Engineer: What makes this site hard for an antibody? The target is a DUF1871 domain-containing protein from Bacteroidota, and the binder is an Fv with a heavy chain (H:) and a light chain (L:).

Analyst: The site is mostly helical, with loops at its edge. Acidic side chains sit close to greasy, aromatic and neutral polar ones, with a few basic groups among them. A binder has to pair the charges and still cover the uncharged surface. Both the structures and the outcomes we discuss are computed, with each variant judged at its modelled interface; nothing here is measured.

Engineer: These are the sequences, numbered straight along each chain rather than by an antibody scheme.

Target: MKNIIKGINQILAEWDPLDLGGDISSDEYQSYVPQIMKHIKNEKSLTYCLEQIFINNLETGYDRNNDEHKKKLAAVVEKIIKLQT

Starting design, the first parent sequence: VH: QVQLQQSGPGLVKPSQTLSLTCGISGDSVSNKLVIWNWLRQSPSRGLEWLGRTYYLGTWYNDYAVSMKSRITINPDTSRNQFSLQLNSVTPEDTAVYYCARKPRRGRPGIPAGFGVWGRGTLVTVSS VL: QSVLTQPPSASGTPGQRVTISCSGSSSFNEFIFVNWYQQVPGKPPKLLIYYNDERPSGVSDRFSGSKSGTSASLAISGLQSEDEADYYCEAYDASLDARVFGGGTKLTVL

Modelled complex:
């Protein structure tokens, strides 16, 4: 439980979709971890969760029709799912 | 303290271009944590979001679908401002236009709404 | 036609509690956050509530927000004459890929 939560925060901070850098990114995304935790058991649900966070909460300009955006998000999803093994 | 100062003409003829500018003090137009927005308000349409500009290593713009063919929003980092151009205006574009600052929601306690507004500019489209 | 539906008016007497509803064409889900604004005539809107139920610094705790699966509400307790204003809800709309506002509620303090 605690290790998965820390791991998710680390993955989001490393991804750093706002390009904030280092110390700032380590704390900037932590408010989303509880919401992500609700979806970690289902890859499709987790993908949708991350898409919604980036579209309407972080407002990063994520475009579901952009293959590069989808590829980067899928890599993050895979990392989060791997925390459970 | 962040403040927004709007400027631009209040009377525009039909088919011409509406142009407004929003100056920023107390923040940077290139602040990655903030989105810069234009909105308008009229008795018939209420409050409408028109579009936004923001910086995430490069500049991005998003526009309301209804406005896409006519609208341009440009940042100007040297003057620390952002502008609105709306082409081919009609009397239905008569409204009070606002610029507004909206922080992104990233960490707890950030008030991620339209929290700082310009005073508004009444733009009348009339021949 | 507003994407977010609010009653056009509401009223109360000083000291009472008033609620103003906000509903979309579809249910609010866990990813849709509702903000509320107060607007006094001649001034821009003022952010009153963000993220469903949070208050910015300087907003009275007489104002509270809530969201259930189908709608959101703004509550004003201890109603005062200066609360007479227009109130707007605001949220992301997925079909428009845009932030949208309710049509507004004119609150009258009797």
């Amino acid at each position: 439980m605690k290790n998965i939560i820390k791991g998710i925060n680390q993955i989001l901070a490393e991804w750093d979709p706002l390009d904030l850098g280092g110390d700032i990114s380590s704390d900037e995304y932590q408010s989303y971890v509880p919401q992500i935790m609700k979806h970690i058991k289902n890859e499709k649900s987790l993908t949708y969760c991350l898409e919604q966070i980036f579209i309407n909460n972080l407002e990063t300009g994520y475009d579901r029709n952009n293959d590069e955006h989808k590829k980067k998000l899928a890599a993050v999803v895979e990392k989060i799912i791997k925390l459970q093994t | 303290q962040v403040q927004l100062q709007q400027s631009g003409p209040g009377l525009v003829k039909p088919s011409q271009t509406l142009s407004l500018t929003c100056g920023i003090s107390g923040d940077s137009v290139s602040n990655k944590l903030v989105i810069w927005n234009w909105l308008r308000q009229s008795p018939s349409r209420g409050l409408e979001w028109l579009g936004r500009t923001y910086y995430l290593g490069t500049w991005y713009n998003d526009y309301a679908v209804s406005m896409k063919s006519r609208i341009t929003i440009n940042p100007d980092t040297s003057r620390n401002q952002f502008s609105l151009q709306l082409n081919s205006v009609t009397p239905e574009d008569t409204a009070v236009y606002y610029c507004a600052r909206k922080p992104r929601r990233g960490r707890p306690g950030i008030p991620a709404g339209f929290g700082v507004w310009g005073r508004g500019t009444l733009v009348t489209v009339s021949s | 036609q507003s994407v977010l539906t609010q009653p056009p008016s509401a009223s109360g007497t000083p000291g009472q509690r008033v609620t103003i509803s906000c509903s979309g064409s579809s249910s609010f889900n866990e990813f849709i956050f509702v903000n509320w604004y107060q607007q006094v005539p001649g001034k821009p809107p003022k952010l009153l509530i963000y993220y469903n139920d949070e208050r910015p610094s300087g907003v009275s705790d007489r104002f509270s927000g809530s969201k259930s699966g189908t709608s959101a509400s703004l509550a004003i307790s201890g109603l005062q004459s200066e609360d007479e204003a227009d109130y707007y809800c605001e949220a992301y709309d997925a079909s428009l890929d845009a932030r949208v506002f309710g049509g507004g509620t004119k609150l009258t303090v009797l």

Engineer: Start in CDR-H2. Is it correct to say that the H:R52Q mutant outperforms the parent sequence in predicted binding?

Analyst: Incorrect; predicted performance is on par, so the parent sequence stays. H:Arg52 forms a salt bridge with target Glu59, and H:Gln52 replaces it with a hydrogen bond to the same residue. A neutral polar group probably suffices here, perhaps because H:Lys102 also pairs with Glu59 in the parent.

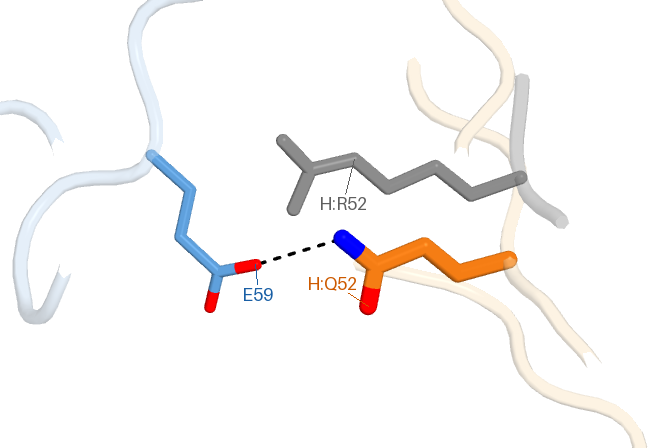
Close-up of H:R52Q near target Glu59, with the old side chain in gray, the new one in orange and the target in blue. The close-ups each come from a single predicted structure, whose polar contacts are dashed; the text follows the consensus of the predictions, so the two can differ.

Engineer: Does L:E30G, in CDR-L1, bring about stronger predicted binding than that of the parent sequence?

Analyst: No, predicted binding weakens by a large margin, and the mutation is dropped. In the parent, L:Glu30 hydrogen-bonds to target His39, and its backbone bonds to target Gln35. The mutant's pose is too uncertain to read new contacts from. Glycine has no side chain to offer His39, which likely contributes.

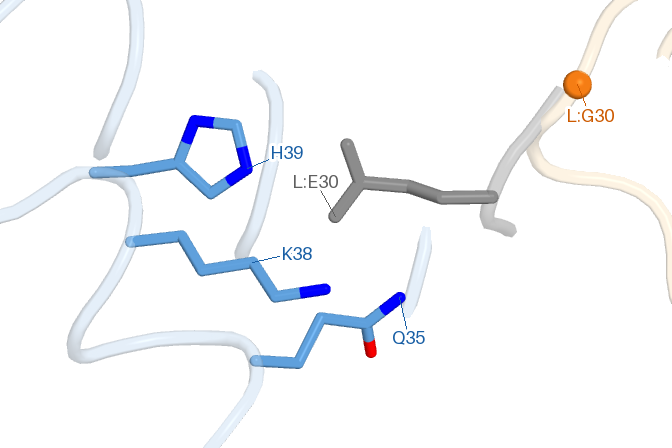
Close-up of L:E30G, laid onto the earlier design's pose, with target Gln35, Lys38 and His39.

Engineer: Now a CDR-H3 pair, H:R104Y/H:G106R. Does it strengthen the binder's predicted hold on the target?

Analyst: No, predicted binding gets much weaker, so the parent sequence is unchanged. H:Arg104 lies against target Leu18, and its side chain hydrogen-bonds to the backbones of target Leu58 and Glu59. H:Gly106 makes a backbone hydrogen bond to target Ser31. The model gives no trustworthy placement for either new residue. Tyrosine lacks arginine's positive charge, a plausible part of the loss, but the pair can't be split.

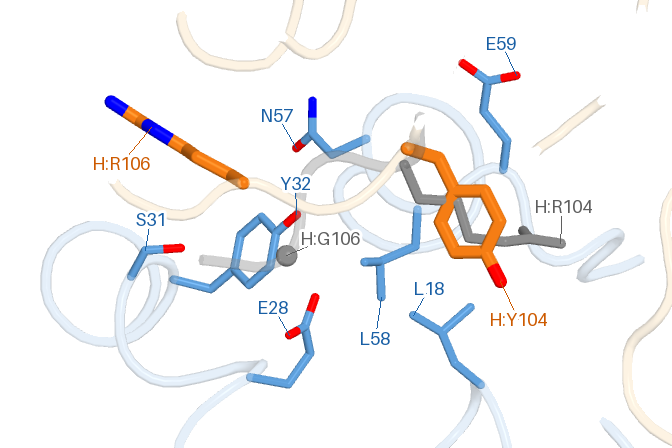
Close-up of H:R104Y/H:G106R, with target residues including Leu18, Glu28, Ser31, Leu58 and Glu59.

Engineer: If the design carries L:F31L, is it predicted to hold the target more firmly?

Analyst: No, less firmly by prediction, and the parent sequence stands. L:Phe31 covers target Gln35, Tyr48, Cys49 and Gln52; L:Leu31 keeps no lasting contact. Its neighbor L:Glu30 also loses its bonds to Gln35 and His39. L:Phe33 and L:Tyr51 pick up contacts with target Asn56 and Asn57, without making up the difference. Leucine is smaller and not aromatic, so it probably covers this patch less well.

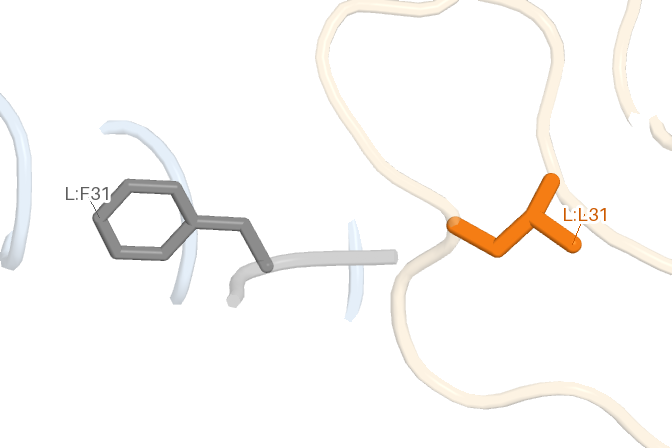
Close-up of L:F31L, with the old binder laid onto the new pose and no target residue close enough to be drawn.

Engineer: Back to the neighboring acid. Is it correct that the L:E30N mutant outperforms the parent sequence in the predictions?

Analyst: Incorrect; it underperforms badly in the predictions and is not kept. The contacts at stake are again those of L:Glu30 with target Gln35 and His39, and again the mutant's pose is unreliable. Asparagine is polar but uncharged, so the negative charge itself may matter beside His39.

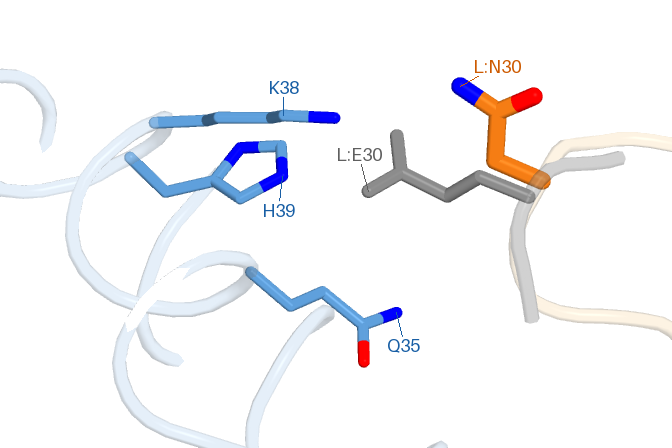
Close-up of L:E30N, with target Gln35, Lys38 and His39.

Engineer: Does the light-chain pair L:F33H/L:A94L, in CDR-L1 and CDR-L3, bring about stronger predicted binding?

Analyst: Yes, stronger binding is predicted, and both mutations enter the parent sequence. L:Phe33 rests against target Asn57, while L:His33 hydrogen-bonds to it. L:Ala94 touches nothing consistently; L:Leu94 lies against target Gln52, Ile55 and Arg64, and its backbone bonds to Arg64. L:Asp97 also gains a salt bridge with Arg64. Leucine's larger greasy surface plausibly helps, but no variant separates the two mutations.

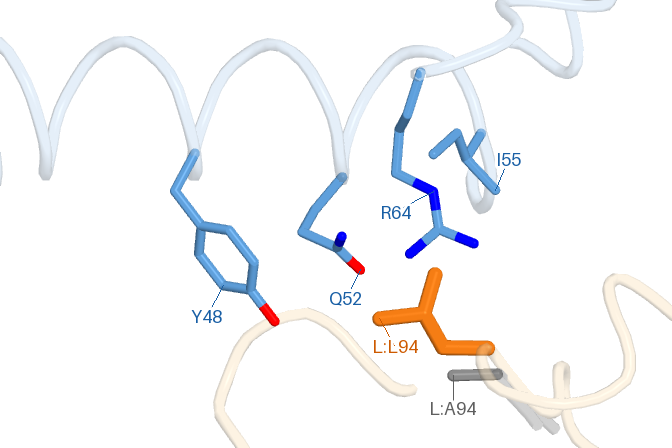
Close-up of L:A94L, with target Tyr48, Gln52, Ile55 and Arg64.

Engineer: Does H:K32T/H:R104T strengthen the predicted binding of this new parent?

Analyst: No, predicted binding gets far weaker, and neither mutation is kept. H:Lys32 forms a salt bridge with target Asp19 and lies over target Leu20; H:Thr32 has no stable contact. H:Arg104 touches target Leu18 and Leu58 and bonds to the backbones of Leu58 and Glu59, whereas H:Thr104 only meets target Thr60. Nearby, H:105, H:106 and H:108 lose contacts with target Ser31 and Tyr32. Short, neutral threonines probably can't replace two cations, though their shares are unknown.

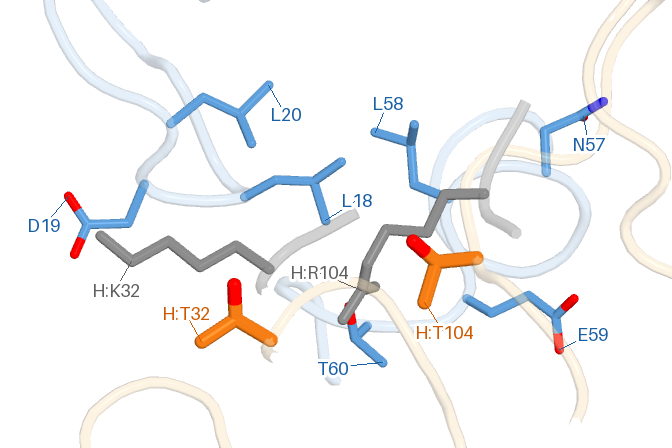
Close-up of H:K32T/H:R104T, with target residues including Leu18, Asp19, Leu20, Leu58 and Glu59.

Engineer: With L:F31N/L:D97E, is the binder predicted to grip the target more firmly?

Analyst: No, less firmly in the model, so the parent sequence remains. L:Asn31 hydrogen-bonds to target Gln35 and still touches Gln52, but gives up the contacts L:Phe31 has with His39, Tyr48 and Cys49. L:Glu97 loses the salt bridge L:Asp97 makes with target Arg64, despite having the same charge. Less aromatic cover is a likely factor, in line with L:F31L, but the share of L:D97E is unresolved.

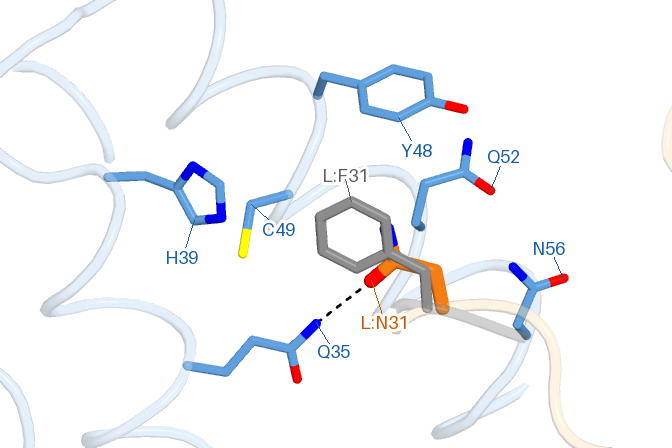
Close-up of L:F31N, with target Gln35, His39, Tyr48, Cys49, Gln52 and Asn56.

Engineer: Is it correct to say that the L:E30D/L:F31Y mutant outperforms the parent sequence in predicted binding?

Analyst: Incorrect; the two are predicted to perform about equally, and the parent sequence is retained. L:Asp30 makes only marginal contact with target Gln35, losing the hydrogen bonds of L:Glu30 to Gln35 and His39. L:Tyr31 still covers Gln35, Tyr48, Cys49 and Gln52, and adds a hydrogen bond to His39. A tyrosine that is both aromatic and polar may offset the shorter acid.

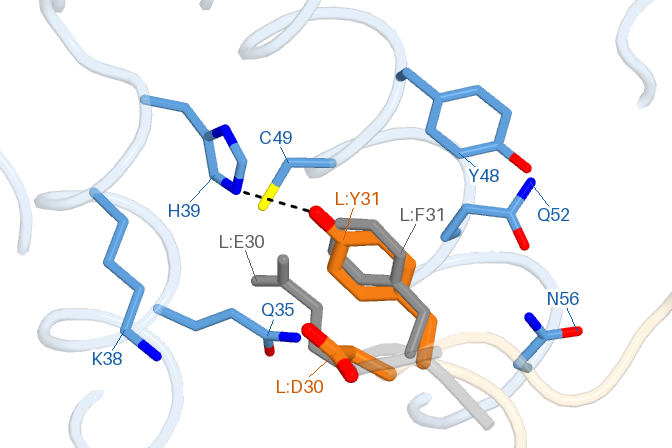
Close-up of L:E30D/L:F31Y, with target residues including Gln35, His39, Tyr48 and Gln52.

Engineer: Does H:G57A/H:R107L bring about stronger predicted binding than the parent sequence?

Analyst: No, binding is predicted to weaken, and the pair is set aside. H:Gly57 only grazes target Asp19, and H:Ala57 doesn't reach it reliably. H:Arg107 both lies against target Glu28 and forms a salt bridge with it; H:Leu107 keeps the contact but not the charge pairing. That lost pairing is the likelier cause, though the two changes come together.

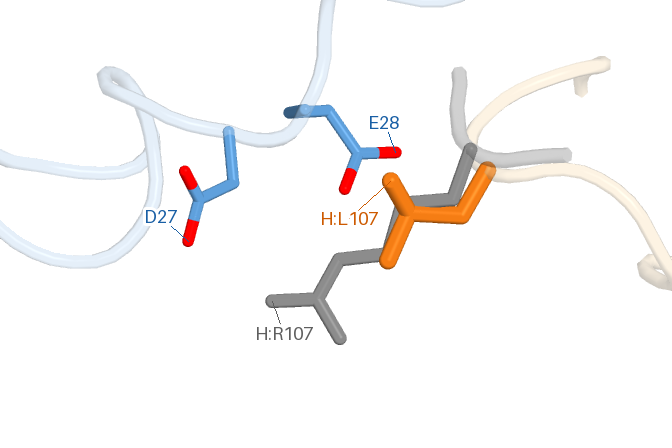
Close-up of H:R107L, with target Asp27 and Glu28.

Engineer: Does H:V29I/H:Y54G strengthen the predicted binding?

Analyst: Yes, it is predicted to strengthen binding, and both mutations join the parent sequence. Neither H:Val29 nor H:Ile29 has a lasting target contact. H:Tyr54 touches target Thr60 and hydrogen-bonds to the backbone of Gly61; H:Gly54 gives up both. In exchange, H:Tyr60 now meets Thr60 and Gly61 and bonds to the backbone of target Glu59. Removing one bulky tyrosine may make room for the other, but the credit can't be divided.

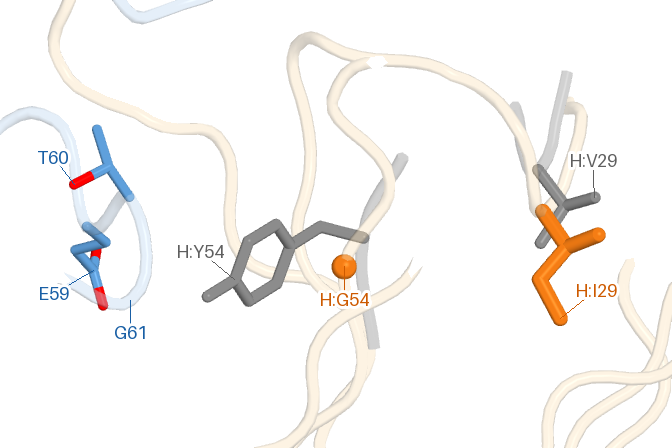
Close-up of H:V29I/H:Y54G, with target Glu59, Thr60 and Gly61.

Engineer: If H:L33Y goes into CDR-H1, does the model expect a firmer hold?

Analyst: No, about as firm as before, so the parent sequence keeps its leucine. H:Leu33 and H:Tyr33 both lie against target Leu20. Either side chain seems able to cover that greasy residue.

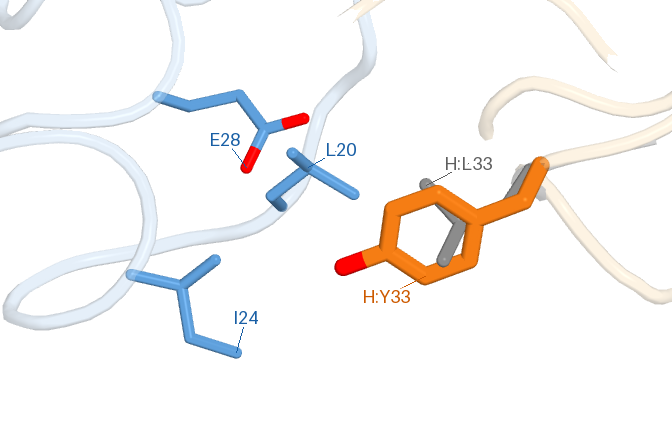
Close-up of H:L33Y, with target Leu20, Ile24 and Glu28.

Engineer: Is it correct that the H:G106S mutant outperforms the parent sequence in predicted binding?

Analyst: Correct; it is predicted to outperform it, and H:Ser106 is carried forward. H:Gly106 makes only glancing contact with the target, while H:Ser106 lies against target Glu28 and hydrogen-bonds to it. H:Lys32 also regains contact with target Leu20, and H:Arg107 reaches target Asp27. A small polar side chain probably suits the acid here.

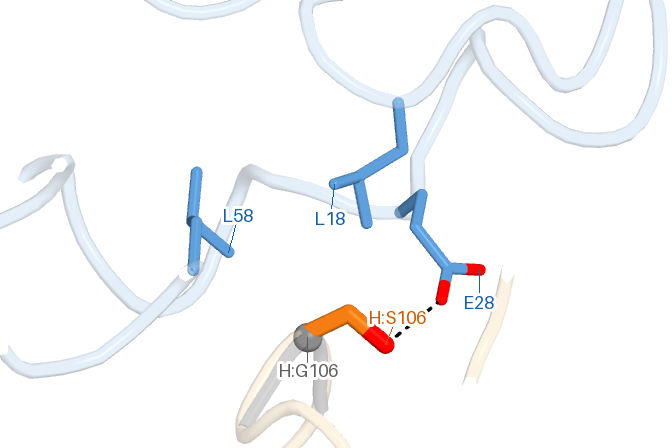
Close-up of H:G106S, with target Leu18, Glu28 and Leu58.

Engineer: Does H:L56H, in CDR-H2, bring about stronger predicted binding?

Analyst: No; predicted binding matches the parent sequence, which stays as it is. H:His56 keeps the contacts of H:Leu56 with target Leu18 and Thr60 and adds a hydrogen bond to the backbone of Thr60. H:Arg107 loses its contact with target Asp27, which may cancel that gain.

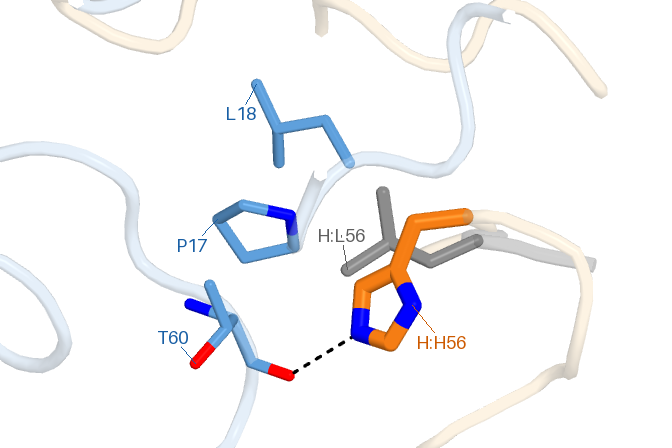
Close-up of H:L56H, with target Pro17, Leu18 and Thr60.

Engineer: Does H:R52E/L:Y92Q strengthen the binder's predicted grip?

Analyst: No, predicted binding gets weaker, and the parent sequence is kept. H:Glu52 puts a negative charge near target Glu59, where H:Arg52 makes a salt bridge. L:Gln92 still touches target Ile55 and Asn56, as L:Tyr92 does, but L:Arg99 loses its hydrogen bond to the backbone of Asn56. Repulsion between the two acids is a likely contributor, though the pair isn't separated.

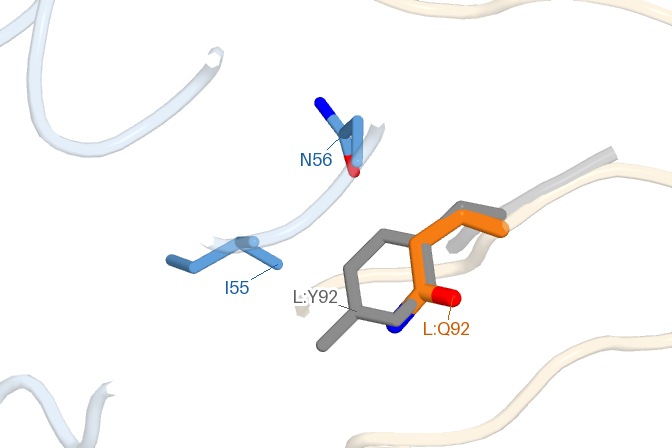
Close-up of L:Y92Q, with target Ile55 and Asn56.

Engineer: So which design leads overall?

Analyst: The parent sequence carrying H:V29I/H:Y54G/H:G106S and L:F33H/L:A94L. It is predicted to bind far better than the starting design, though whether it binds at all is untested.

Final design: VH: QVQLQQSGPGLVKPSQTLSLTCGISGDSISNKLVIWNWLRQSPSRGLEWLGRTGYLGTWYNDYAVSMKSRITINPDTSRNQFSLQLNSVTPEDTAVYYCARKPRRSRPGIPAGFGVWGRGTLVTVSS VL: QSVLTQPPSASGTPGQRVTISCSGSSSFNEFIHVNWYQQVPGKPPKLLIYYNDERPSGVSDRFSGSKSGTSASLAISGLQSEDEADYYCEAYDLSLDARVFGGGTKLTVL

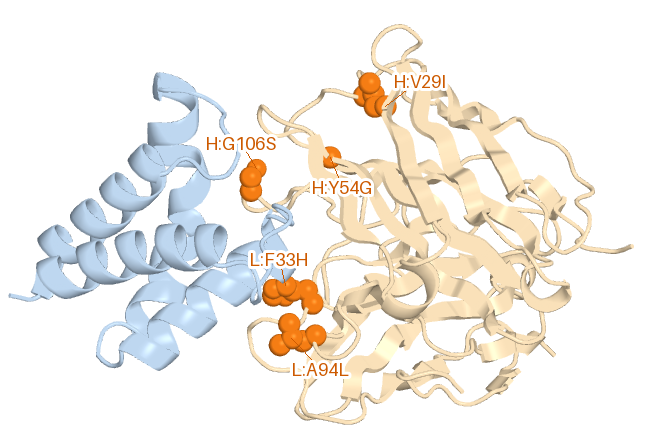
The whole final complex, with the target in pale blue, the binder in pale orange and the side chains that differ from the start as orange spheres.

Engineer: What does this target want from a binder?

Analyst: The predictions favor positive charge on the heavy chain, facing the target's acids: H:Lys32 at Asp19, H:Arg104 along Leu58 and Glu59, and H:Arg107 at Asp27 and Glu28. The losses there all come from paired mutations, so each residue's share is uncertain. H:52 accepts arginine or glutamine opposite Glu59, while an acid there looks risky. Serine suits H:106 beside Glu28. H:33 and H:56 are tolerant, provided they still cover Leu20 and Leu18.

On the light chain, the clearest need is an acid at L:30, near Gln35 and His39: glycine and asparagine each fare far worse alone, and aspartate holds level only alongside L:F31Y. L:31 wants an aromatic ring over Tyr48, Cys49 and Gln52, since leucine alone loses ground. Histidine at L:33 and leucine at L:94 are favored as a pair, and L:Asp97 appears useful opposite Arg64. What to avoid, then, is stripping charge from the residues that face charged partners, adding an acid near Glu59, or shrinking the aromatic at L:31.